A phenylalanine in a loop near the end of the target chain is the landmark of this site, with side chains from two binder helices gathered around it. The target is the flagellar assembly protein FliW from Ignavibacteriota, and the binder is a 77-residue minibinder. All structures here, and all gains or losses in binding, are computed rather than measured.

Target sequence: MKIQNKQFGEIEFEQNSVIKFDEGLLGFEELKQFLLITEKDGFFFWLTSIDQPEIIFPLFSIKLLNEELKPLESVEPFGIVKLDKEPQNITINLKAPVFIDQDNKIGYQKIVENEEYPVDYPLFTNN

Starting binder: NLKEEFFKALGKEKIEEIKKKLQEILKEIKAKYENKEEIKKEFKKEFKELYREYFDDDDEKVDAELIAFYIILARKL

The predicted pose of the binder on its target:
């Protein structure tokens, strides 16, 4: 199977690489099938829609932001990153993390009830 | 499998060059400062300048890898 977009060009993949989001993502509930694309040993992940390959969500591991390592089963939490030229404008969504189980090829997004987790958490402060 | 396709779409040599520059910057800062908080502050400042210099609005993969690599290095301080 093949998809194509501006960012990655042509991507050839097998069915067992497809990650299913039964409820989609917030604001993109119709998108239920994705590829998780990353560099070898990379920590930045690209959740790419199969049905609309121009729709791509940059993900960054929430574990890497937190210096405390917590054992998670097979499910890894990611925040959606908003990229920008100015480092102080770069944010990560900690309020609605994306959980991905790469072993079982399933994912979901949910809202966390903790007030310490904003939608637009800055990755870099001015100071 | 999909990790290898990321390499096909990304300028691997450019990313490795930039990662090497960032490591050299950290080494120079550690040679100049002894206090961990000063090292962290100076490293963040130098990273922000490097990021702006190499920012490519046509290739967000490079931008993202810079951010990820900086966070990993800064975490080890």
């Amino acid at each position: 199977m093949k998809i194509q977009n501006k960012q990655f060009g042509e991507i050839e993949f097998e069915q067992n690489s497809v990650i299913k989001f039964d409820e989609g993502l917030l604001g993109f509930e119709e998108l239920k099938q994705f590829l998780l694309i990353t560099e070898k040993d990379g920590f930045f992940f690209w959740l790419t829609s199969i049905d609309q390959p121009e729709i791509i969500f940059p993900l960054f591991s929430i574990k890497l932001l937190n210096e405390e390592l917590k054992p998670l089963e097979s499910v890894e939490p990611f925040g959606i990153v908003k990229l920008d030229k100015e480092p102080q404008n770069i944010t990560i969504n900690l309020k609605a993390p994306v959980f991905i189980d790469q072993d079982n090829k399933i994912g979901y997004q949910k809202i966390v009830e903790n007030e310490e987790y904003p939608v637009d958490y800055p990755l870099f402060t001015n100071n | 499998n999909l990790k290898e396709e990321f390499f096909k779409a990304l300028g691997k040599e450019k990313i490795e060059e930039i990662k090497k520059k960032l490591q050299e910057i950290l080494k120079e800062i550690k040679a100049k400062y002894e206090n961990k908080e000063e090292i962290k502050k100076e490293f963040k400042k130098e990273f922000k300048e490097l990021y702006r210099e190499y920012f490519d609005d046509d290739d967000e993969k490079v931008d993202a890898e810079l951010i990820a690599f900086y966070i990993i290095l800064a975490r080890k301080l």

That landmark, the target's Phe124, meets binder residues Phe47 on helix 2 and Ile67 and Tyr70 on helix 3. Helix 3 also lies against the target's aromatic Phe43, Phe44, Trp46 and Phe60, while helix 2 meets the target's stretch from Asp84 to Ile90. Every swap below is in the binder.

## Candidate 1: Lys44Tyr/Ile72Val

Lys44 on helix 2 only grazes the target's Thr125 and Asn127, and Ile72 on helix 3 rests on the target's Phe43. With both swapped, predicted affinity increases. Tyr44 lies against the target's Phe124, Thr125 and Asn127 and hydrogen-bonds to the Thr125 backbone, while Val72 keeps the Phe43 contact. The ring probably covers the target's tail better than lysine, though neither swap is tested alone. Both are carried forward.

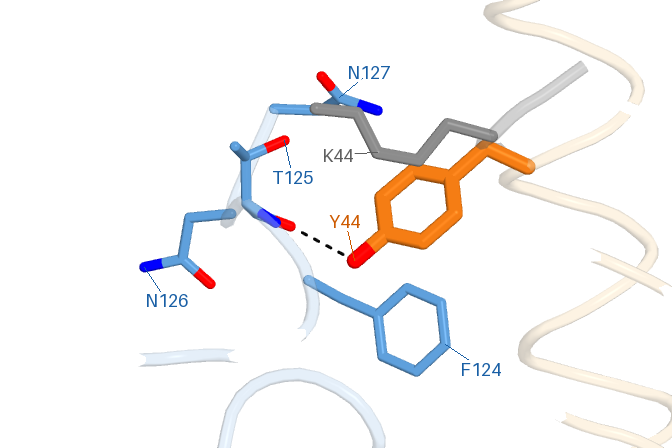
Lys44Tyr beside the target's Phe124 to Asn127, with the old side chain gray, the new one orange and target residues blue. Dashes in these pictures mark polar contacts in a single prediction; the text counts only contacts that most of the models share.

## Candidate 2: Ala64Tyr/Ile67Tyr

On helix 3, Ala64 touches the target's Phe44 and Trp46, and Ile67 touches its Phe44, Ile90 and Phe124. The predicted effect is negative. The binder sits differently: Tyr64 meets the target's Phe44, Leu83, Ile90 and Asp84 backbone, and Tyr67 its Pro87, Ile90 and Phe124. Two large rings may not fit the original arrangement, and they are not kept.

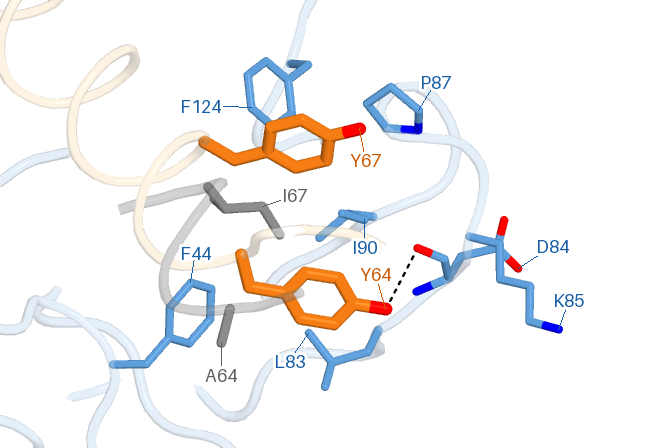
Ala64Tyr/Ile67Tyr among the target's Phe44, Leu83, Asp84, Pro87, Ile90 and Phe124.

## Candidate 3: Phe47Gly/Glu65Lys

Phe47 leans on the target's Phe124, and Glu65 on helix 3 lies against the target's Glu39. Predicted affinity decreases sharply, and no reliable complex emerges. Glycine removes the ring and tends to destabilize helices, while lysine reverses a charge, so either could be responsible.

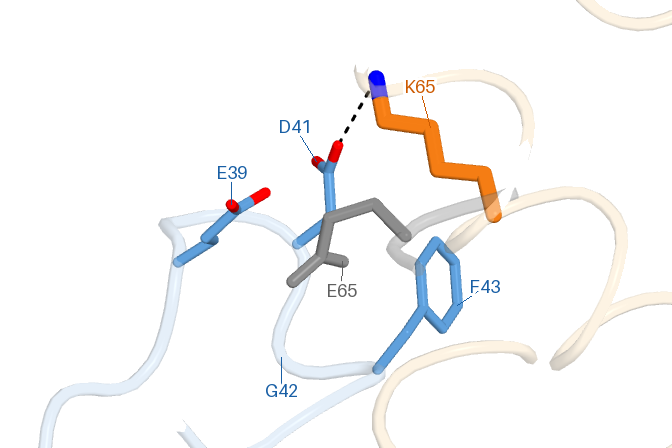
Glu65Lys near the target's Glu39, Asp41, Gly42 and Phe43.

## Candidate 4: Arg75Asn

Arg75, late in helix 3, contacts the target's Leu64 and Glu67 and hydrogen-bonds to the Leu64 backbone. This single swap has a strongly negative predicted effect, leaving the binder's placement uncertain. Asparagine can form hydrogen bonds too, but it probably lacks the reach, and it offers no positive charge to the target's glutamate.

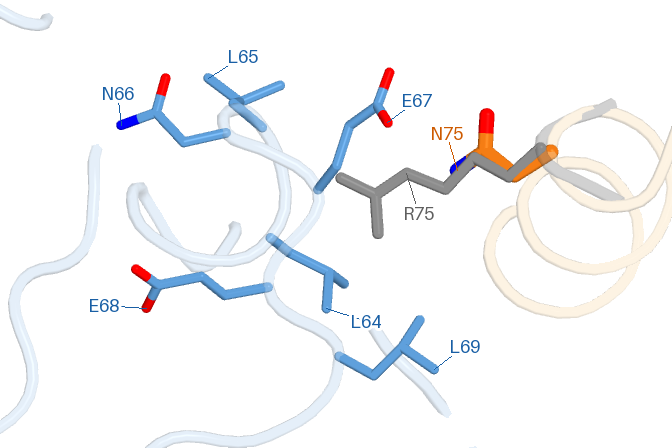
Arg75Asn, laid onto the earlier design's pose, beside the target's Leu64 to Leu69.

## Candidate 5: Asp58Asn/Tyr70Glu

Asp58, in a binder loop, forms a salt bridge with the target's Lys6, and Tyr70 rests on the target's Phe124. The result is a large decrease in predicted affinity, with no trustworthy binding mode. Neutralizing the aspartate and placing a charge beside a nonpolar ring are both plausible costs.

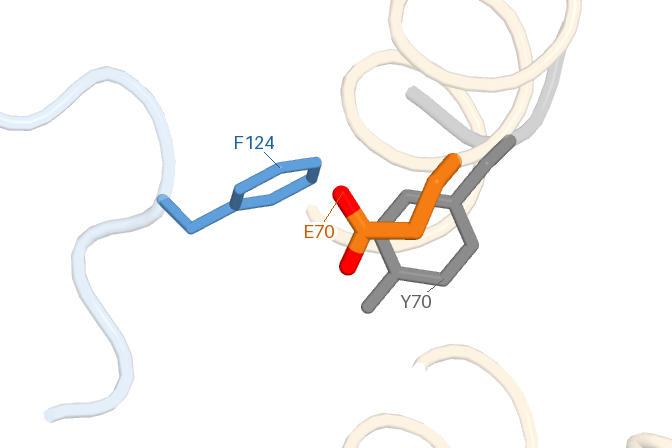
Tyr70Glu next to the target's Phe124.

## Candidate 6: Ala64Tyr/Arg75Phe

Ala64 sits against the target's Phe44 and Trp46, while Arg75 reaches the target's Leu64 and Glu67. Together the swaps have a strongly negative predicted effect, and the binder cannot be placed reliably. Crowding at position 64 and loss of the arginine's hydrogen bond may both contribute.

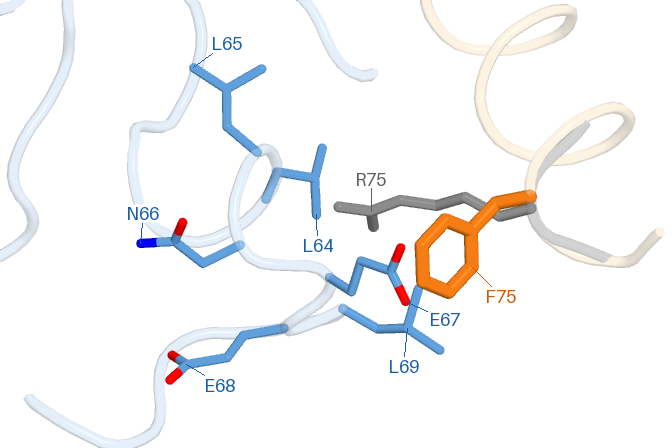
Arg75Phe, overlaid on the earlier design's pose, with the target's Leu64 to Leu69.

## Candidate 7: Tyr44Trp/Ala64Leu

Tyr44 covers the target's Phe124, Thr125 and Asn127 and bonds to the Thr125 backbone; Ala64 faces the target's Phe44 and Trp46. Predicted affinity decreases. The modelled complex is too uncertain to show new contacts. Both swaps add bulk, suggesting that extra hydrophobic surface is not enough without a matching shape.

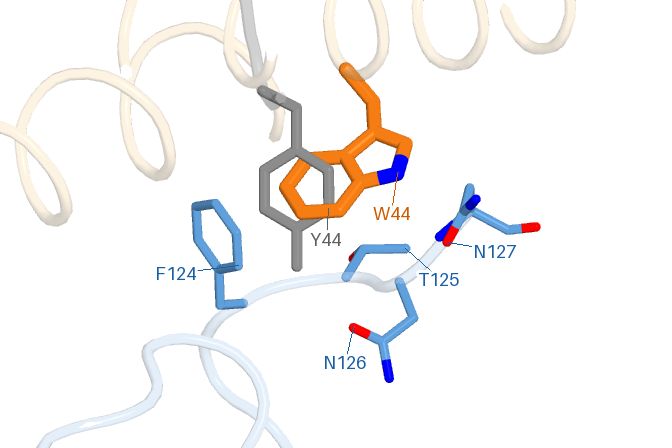
Tyr44Trp alongside the target's Phe124 to Asn127.

## Candidate 8: Glu65Tyr

Glu65 touches the target's Glu39, one acid beside another. Replacing it with tyrosine greatly decreases predicted affinity, and no dependable pose remains. The Glu39 contact does not explain this loss. Perhaps the nearby target loop suits a carboxylate better than a bulky ring.

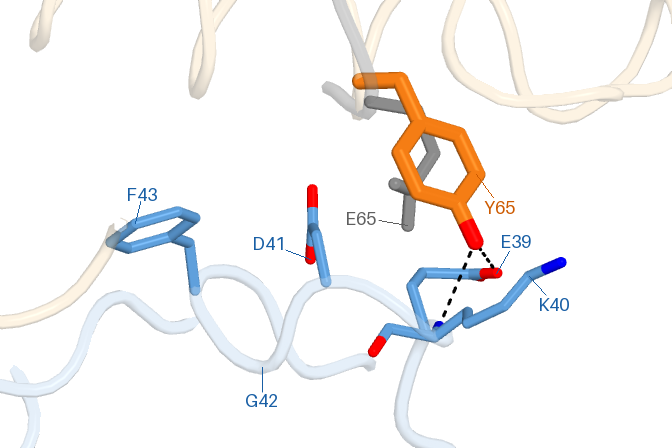
Glu65Tyr by the target's Glu39 to Phe43.

## Candidate 9: Phe47Val

The ring of Phe47 lies on the target's Phe124. The predicted effect of valine here is strongly negative, with no clear placement for the binder. In this sequence background, the smaller side chain may leave a gap that its neighbours do not fill.

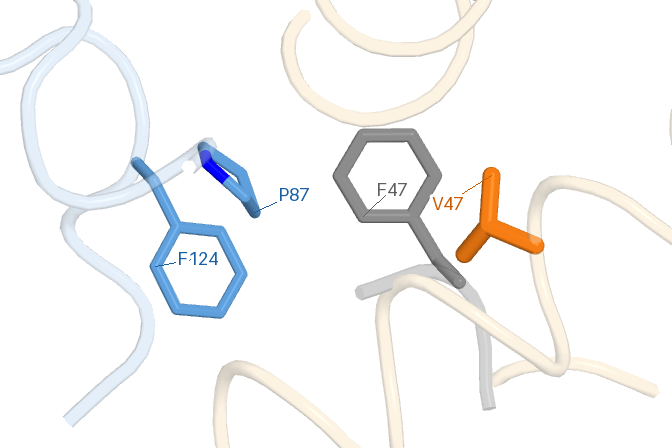
Phe47Val with the target's Pro87 and Phe124.

## Candidate 10: Phe7Glu

Phe7 on helix 1 touches the target's Glu39 and Lys40 in the starting binder, but has no stable partner in the best design so far. Predicted affinity increases with glutamate, and the swap is kept. Glu7 makes no lasting contact either, and the binder loses some packing against the target's Thr125 and Leu64. The contacts do not account for the gain.

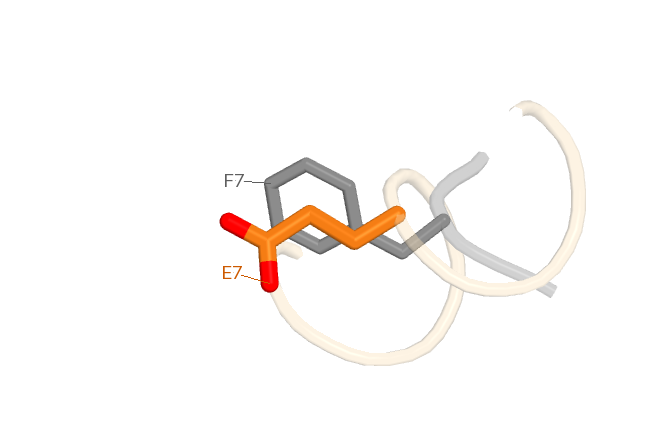
Phe7Glu, with no target residue near enough to draw.

## Candidate 11: Glu4Ile/Phe47Val

Glu4 on helix 1 hydrogen-bonds to the target's Gln4, and Phe47 touches the target's Phe124. A steep decrease in predicted affinity follows, without a credible complex. Isoleucine's side chain cannot make that hydrogen bond, but valine alone is costly in candidate 9, so the share due to Glu4Ile is unknown.

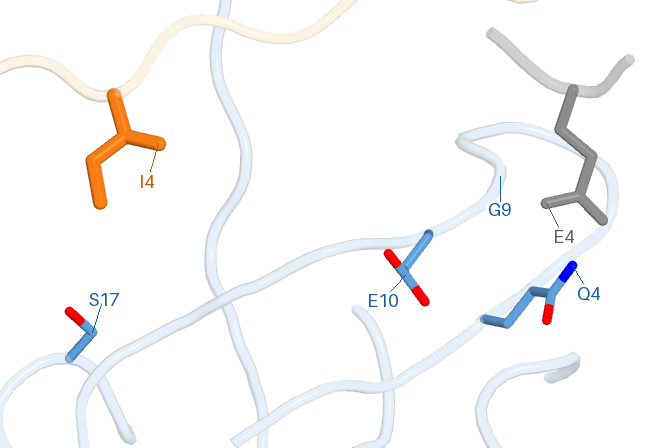
Glu4Ile, laid onto the earlier design's pose, near the target's Gln4, Gly9, Glu10 and Ser17.

## Candidate 12: Tyr70Lys

Tyr70 sets its ring against the target's Phe124. With lysine, the predicted effect is strongly negative and the binding geometry is unresolved. Since the opposite charge also fares poorly, as part of candidate 5, the likelier issue is loss of the ring rather than the sign of the charge.

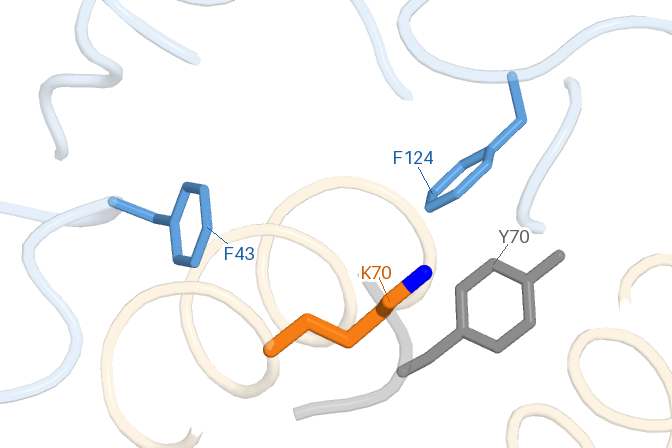
Tyr70Lys, overlaid on the earlier design's pose, with the target's Phe43 and Phe124.

## Candidate 13: Lys48Met/Tyr70Ile

Lys48 on helix 2 lies along the target's Pro87, and Tyr70 meets the target's Phe124. Predicted affinity decreases greatly, and new contacts cannot be assigned. This fits a need for an aromatic ring at position 70, beyond simple hydrophobicity, although the methionine could also be responsible.

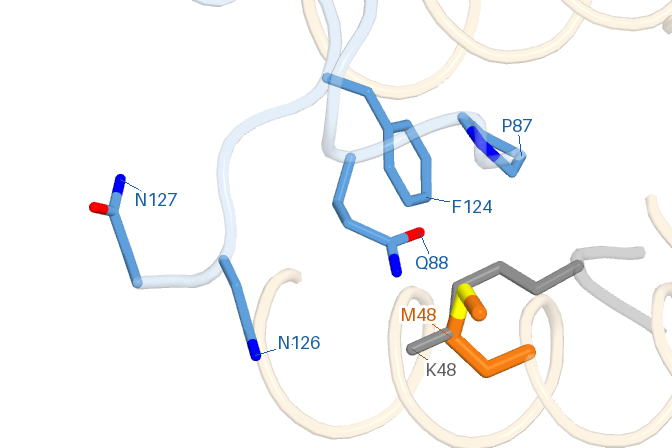
Lys48Met among the target's Pro87, Gln88, Phe124, Asn126 and Asn127.

## Candidate 14: Tyr44Thr/Arg52Tyr

Tyr44 contacts the target's Phe124, Asn127 and Thr125 backbone. Arg52, also on helix 2, forms a salt bridge with the target's Glu86 and touches its Pro87. The pair has a large negative predicted effect and yields no convincing pose. Threonine probably covers less of the target's tail, and tyrosine cannot form the salt bridge, but these costs cannot be separated.

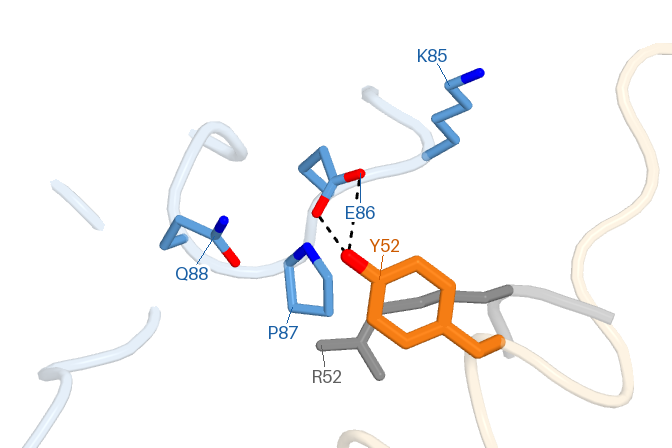
Arg52Tyr facing the target's Lys85 to Gln88.

## Candidate 15: Phe6Arg

Phe6 on helix 1 has no persistent target contact in the best design so far. The predicted effect of arginine is positive, so it is carried forward. Arg6 finds no steady partner, but elsewhere Phe47 gains the target's Pro87, Arg52 its Lys85, and Ile67 its Ile90. The benefit seems indirect, perhaps a change in how the helices settle.

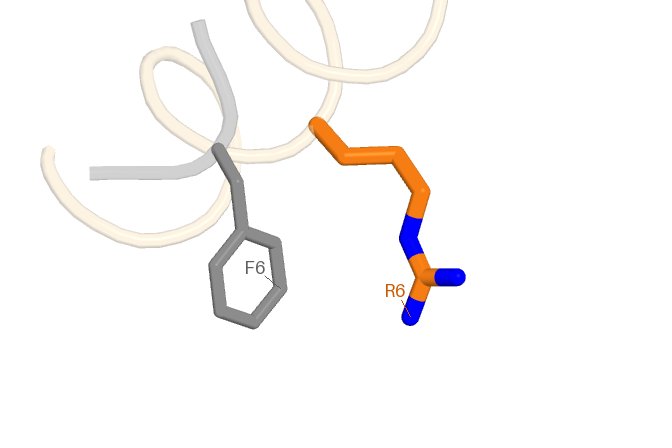
Phe6Arg, with no target residue close enough to show.

## Candidate 16: Leu2Ala/Lys12Ala

Neither Leu2 nor Lys12, both on helix 1, consistently touches the target. Shortening both decreases predicted affinity. The alanines make no stable contact either. Elsewhere, Tyr44 gains a hydrogen bond to the target's Thr125 backbone, Arg52 trades the target's Lys85 for Pro87, and Glu65 meets the target's Glu39. These shifts offer no clear explanation.

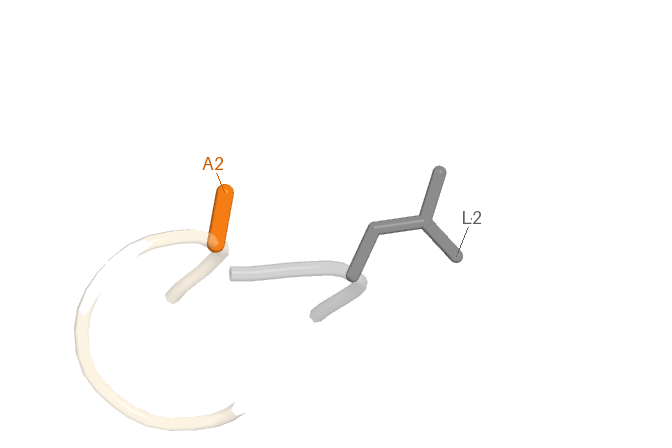
Leu2Ala, with the old binder laid onto the new pose and no target residue near enough to draw.

## Candidate 17: Lys12Ala/Phe47Val

Lys12 lacks a regular target partner, while Phe47 touches the target's Pro87 and Phe124. Predicted affinity increases, and both swaps are kept. Val47 still touches the target's Phe124, now joined by Lys48. The binder's Lys19 bonds to the target's Asp41 backbone, Tyr44 regains packing on the target's Thr125, and Glu65 no longer sits close to the like charge of the target's Glu39. Arg52 and Ile67 lose contact with the target's Lys85 and Phe44, respectively.

Each swap appears earlier in a losing candidate, so context seems to matter. Lys48 may make up for the missing ring, but whether Ala12 or the earlier helix 1 swaps allow this is unresolved.

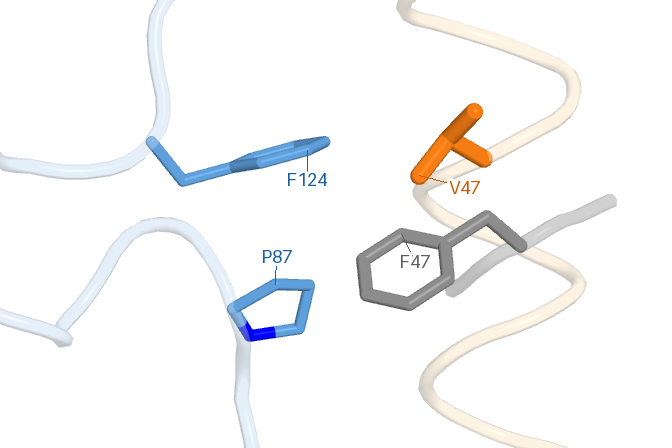
Phe47Val beside the target's Pro87 and Phe124.

## Candidate 18: Glu65Asn

Glu65 now lies against the target's Gly42 and hydrogen-bonds to the backbone of its Phe43 and Phe44. Asparagine brings a large decrease in predicted affinity, with no reliable pose. A carboxylate is well suited to accepting bonds from consecutive backbone NH groups, and a shorter, neutral amide probably cannot substitute. A preference for glutamate also fits the earlier lysine and tyrosine results.

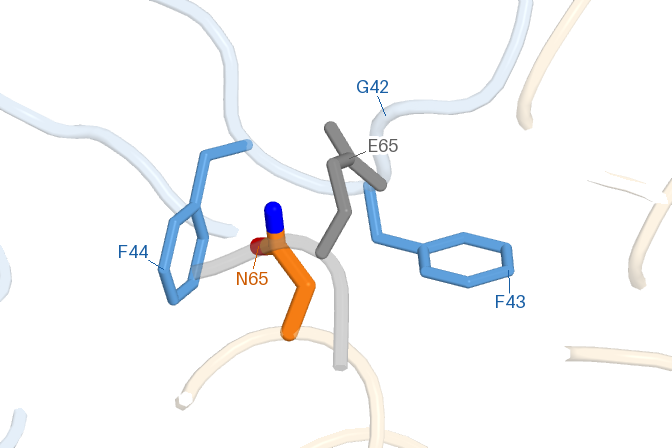
Glu65Asn at the target's Gly42, Phe43 and Phe44.

## What this target wants

Candidate 17 is the best design overall, with predicted binding far better than the start and a confidently modelled interface. It carries Phe6Arg/Phe7Glu/Lys12Ala/Lys44Tyr/Phe47Val/Ile72Val.

Final binder: NLKEEREKALGAEKIEEIKKKLQEILKEIKAKYENKEEIKKEFYKEVKELYREYFDDDDEKVDAELIAFYIVLARKL

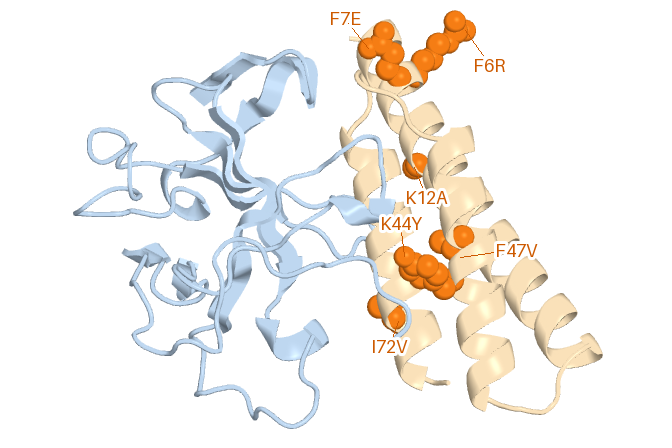
The whole final complex, with the target pale blue, the binder pale orange and side chains that differ from the start as orange spheres.

The predictions favor a binder that surrounds the target's Phe124, with tyrosines at binder positions 44 and 70 and a hydrophobic residue at 47. Valine serves at 47 only in the final background, where Lys48 joins in. Along helix 3, they favor the compact nonpolar face of Ala64, Ile67, Ala68, Ile71 and Val72 against the target's aromatic rings, though positions 68 and 71 are never varied.

Around this core, they favor polar side chains with suitable reach and charge. Single swaps support Glu65, for the target's backbone at Phe43 and Phe44, and Arg75, for the target's Leu64 and Glu67. The salt bridges from Arg52 and Asp58 to the target's Glu86 and Lys6 are supported only by paired swaps. The binder's Tyr51 and Lys61 also bond to the target's backbone but are untested. On helix 1, Arg6 and Glu7 are preferred to phenylalanines, despite making no steady contact.

The predictions argue against removing the ring at binder position 70 or replacing Glu65 or Arg75. They also caution against enlarging Ala64, since every candidate that does so fares worse, although always alongside a second swap.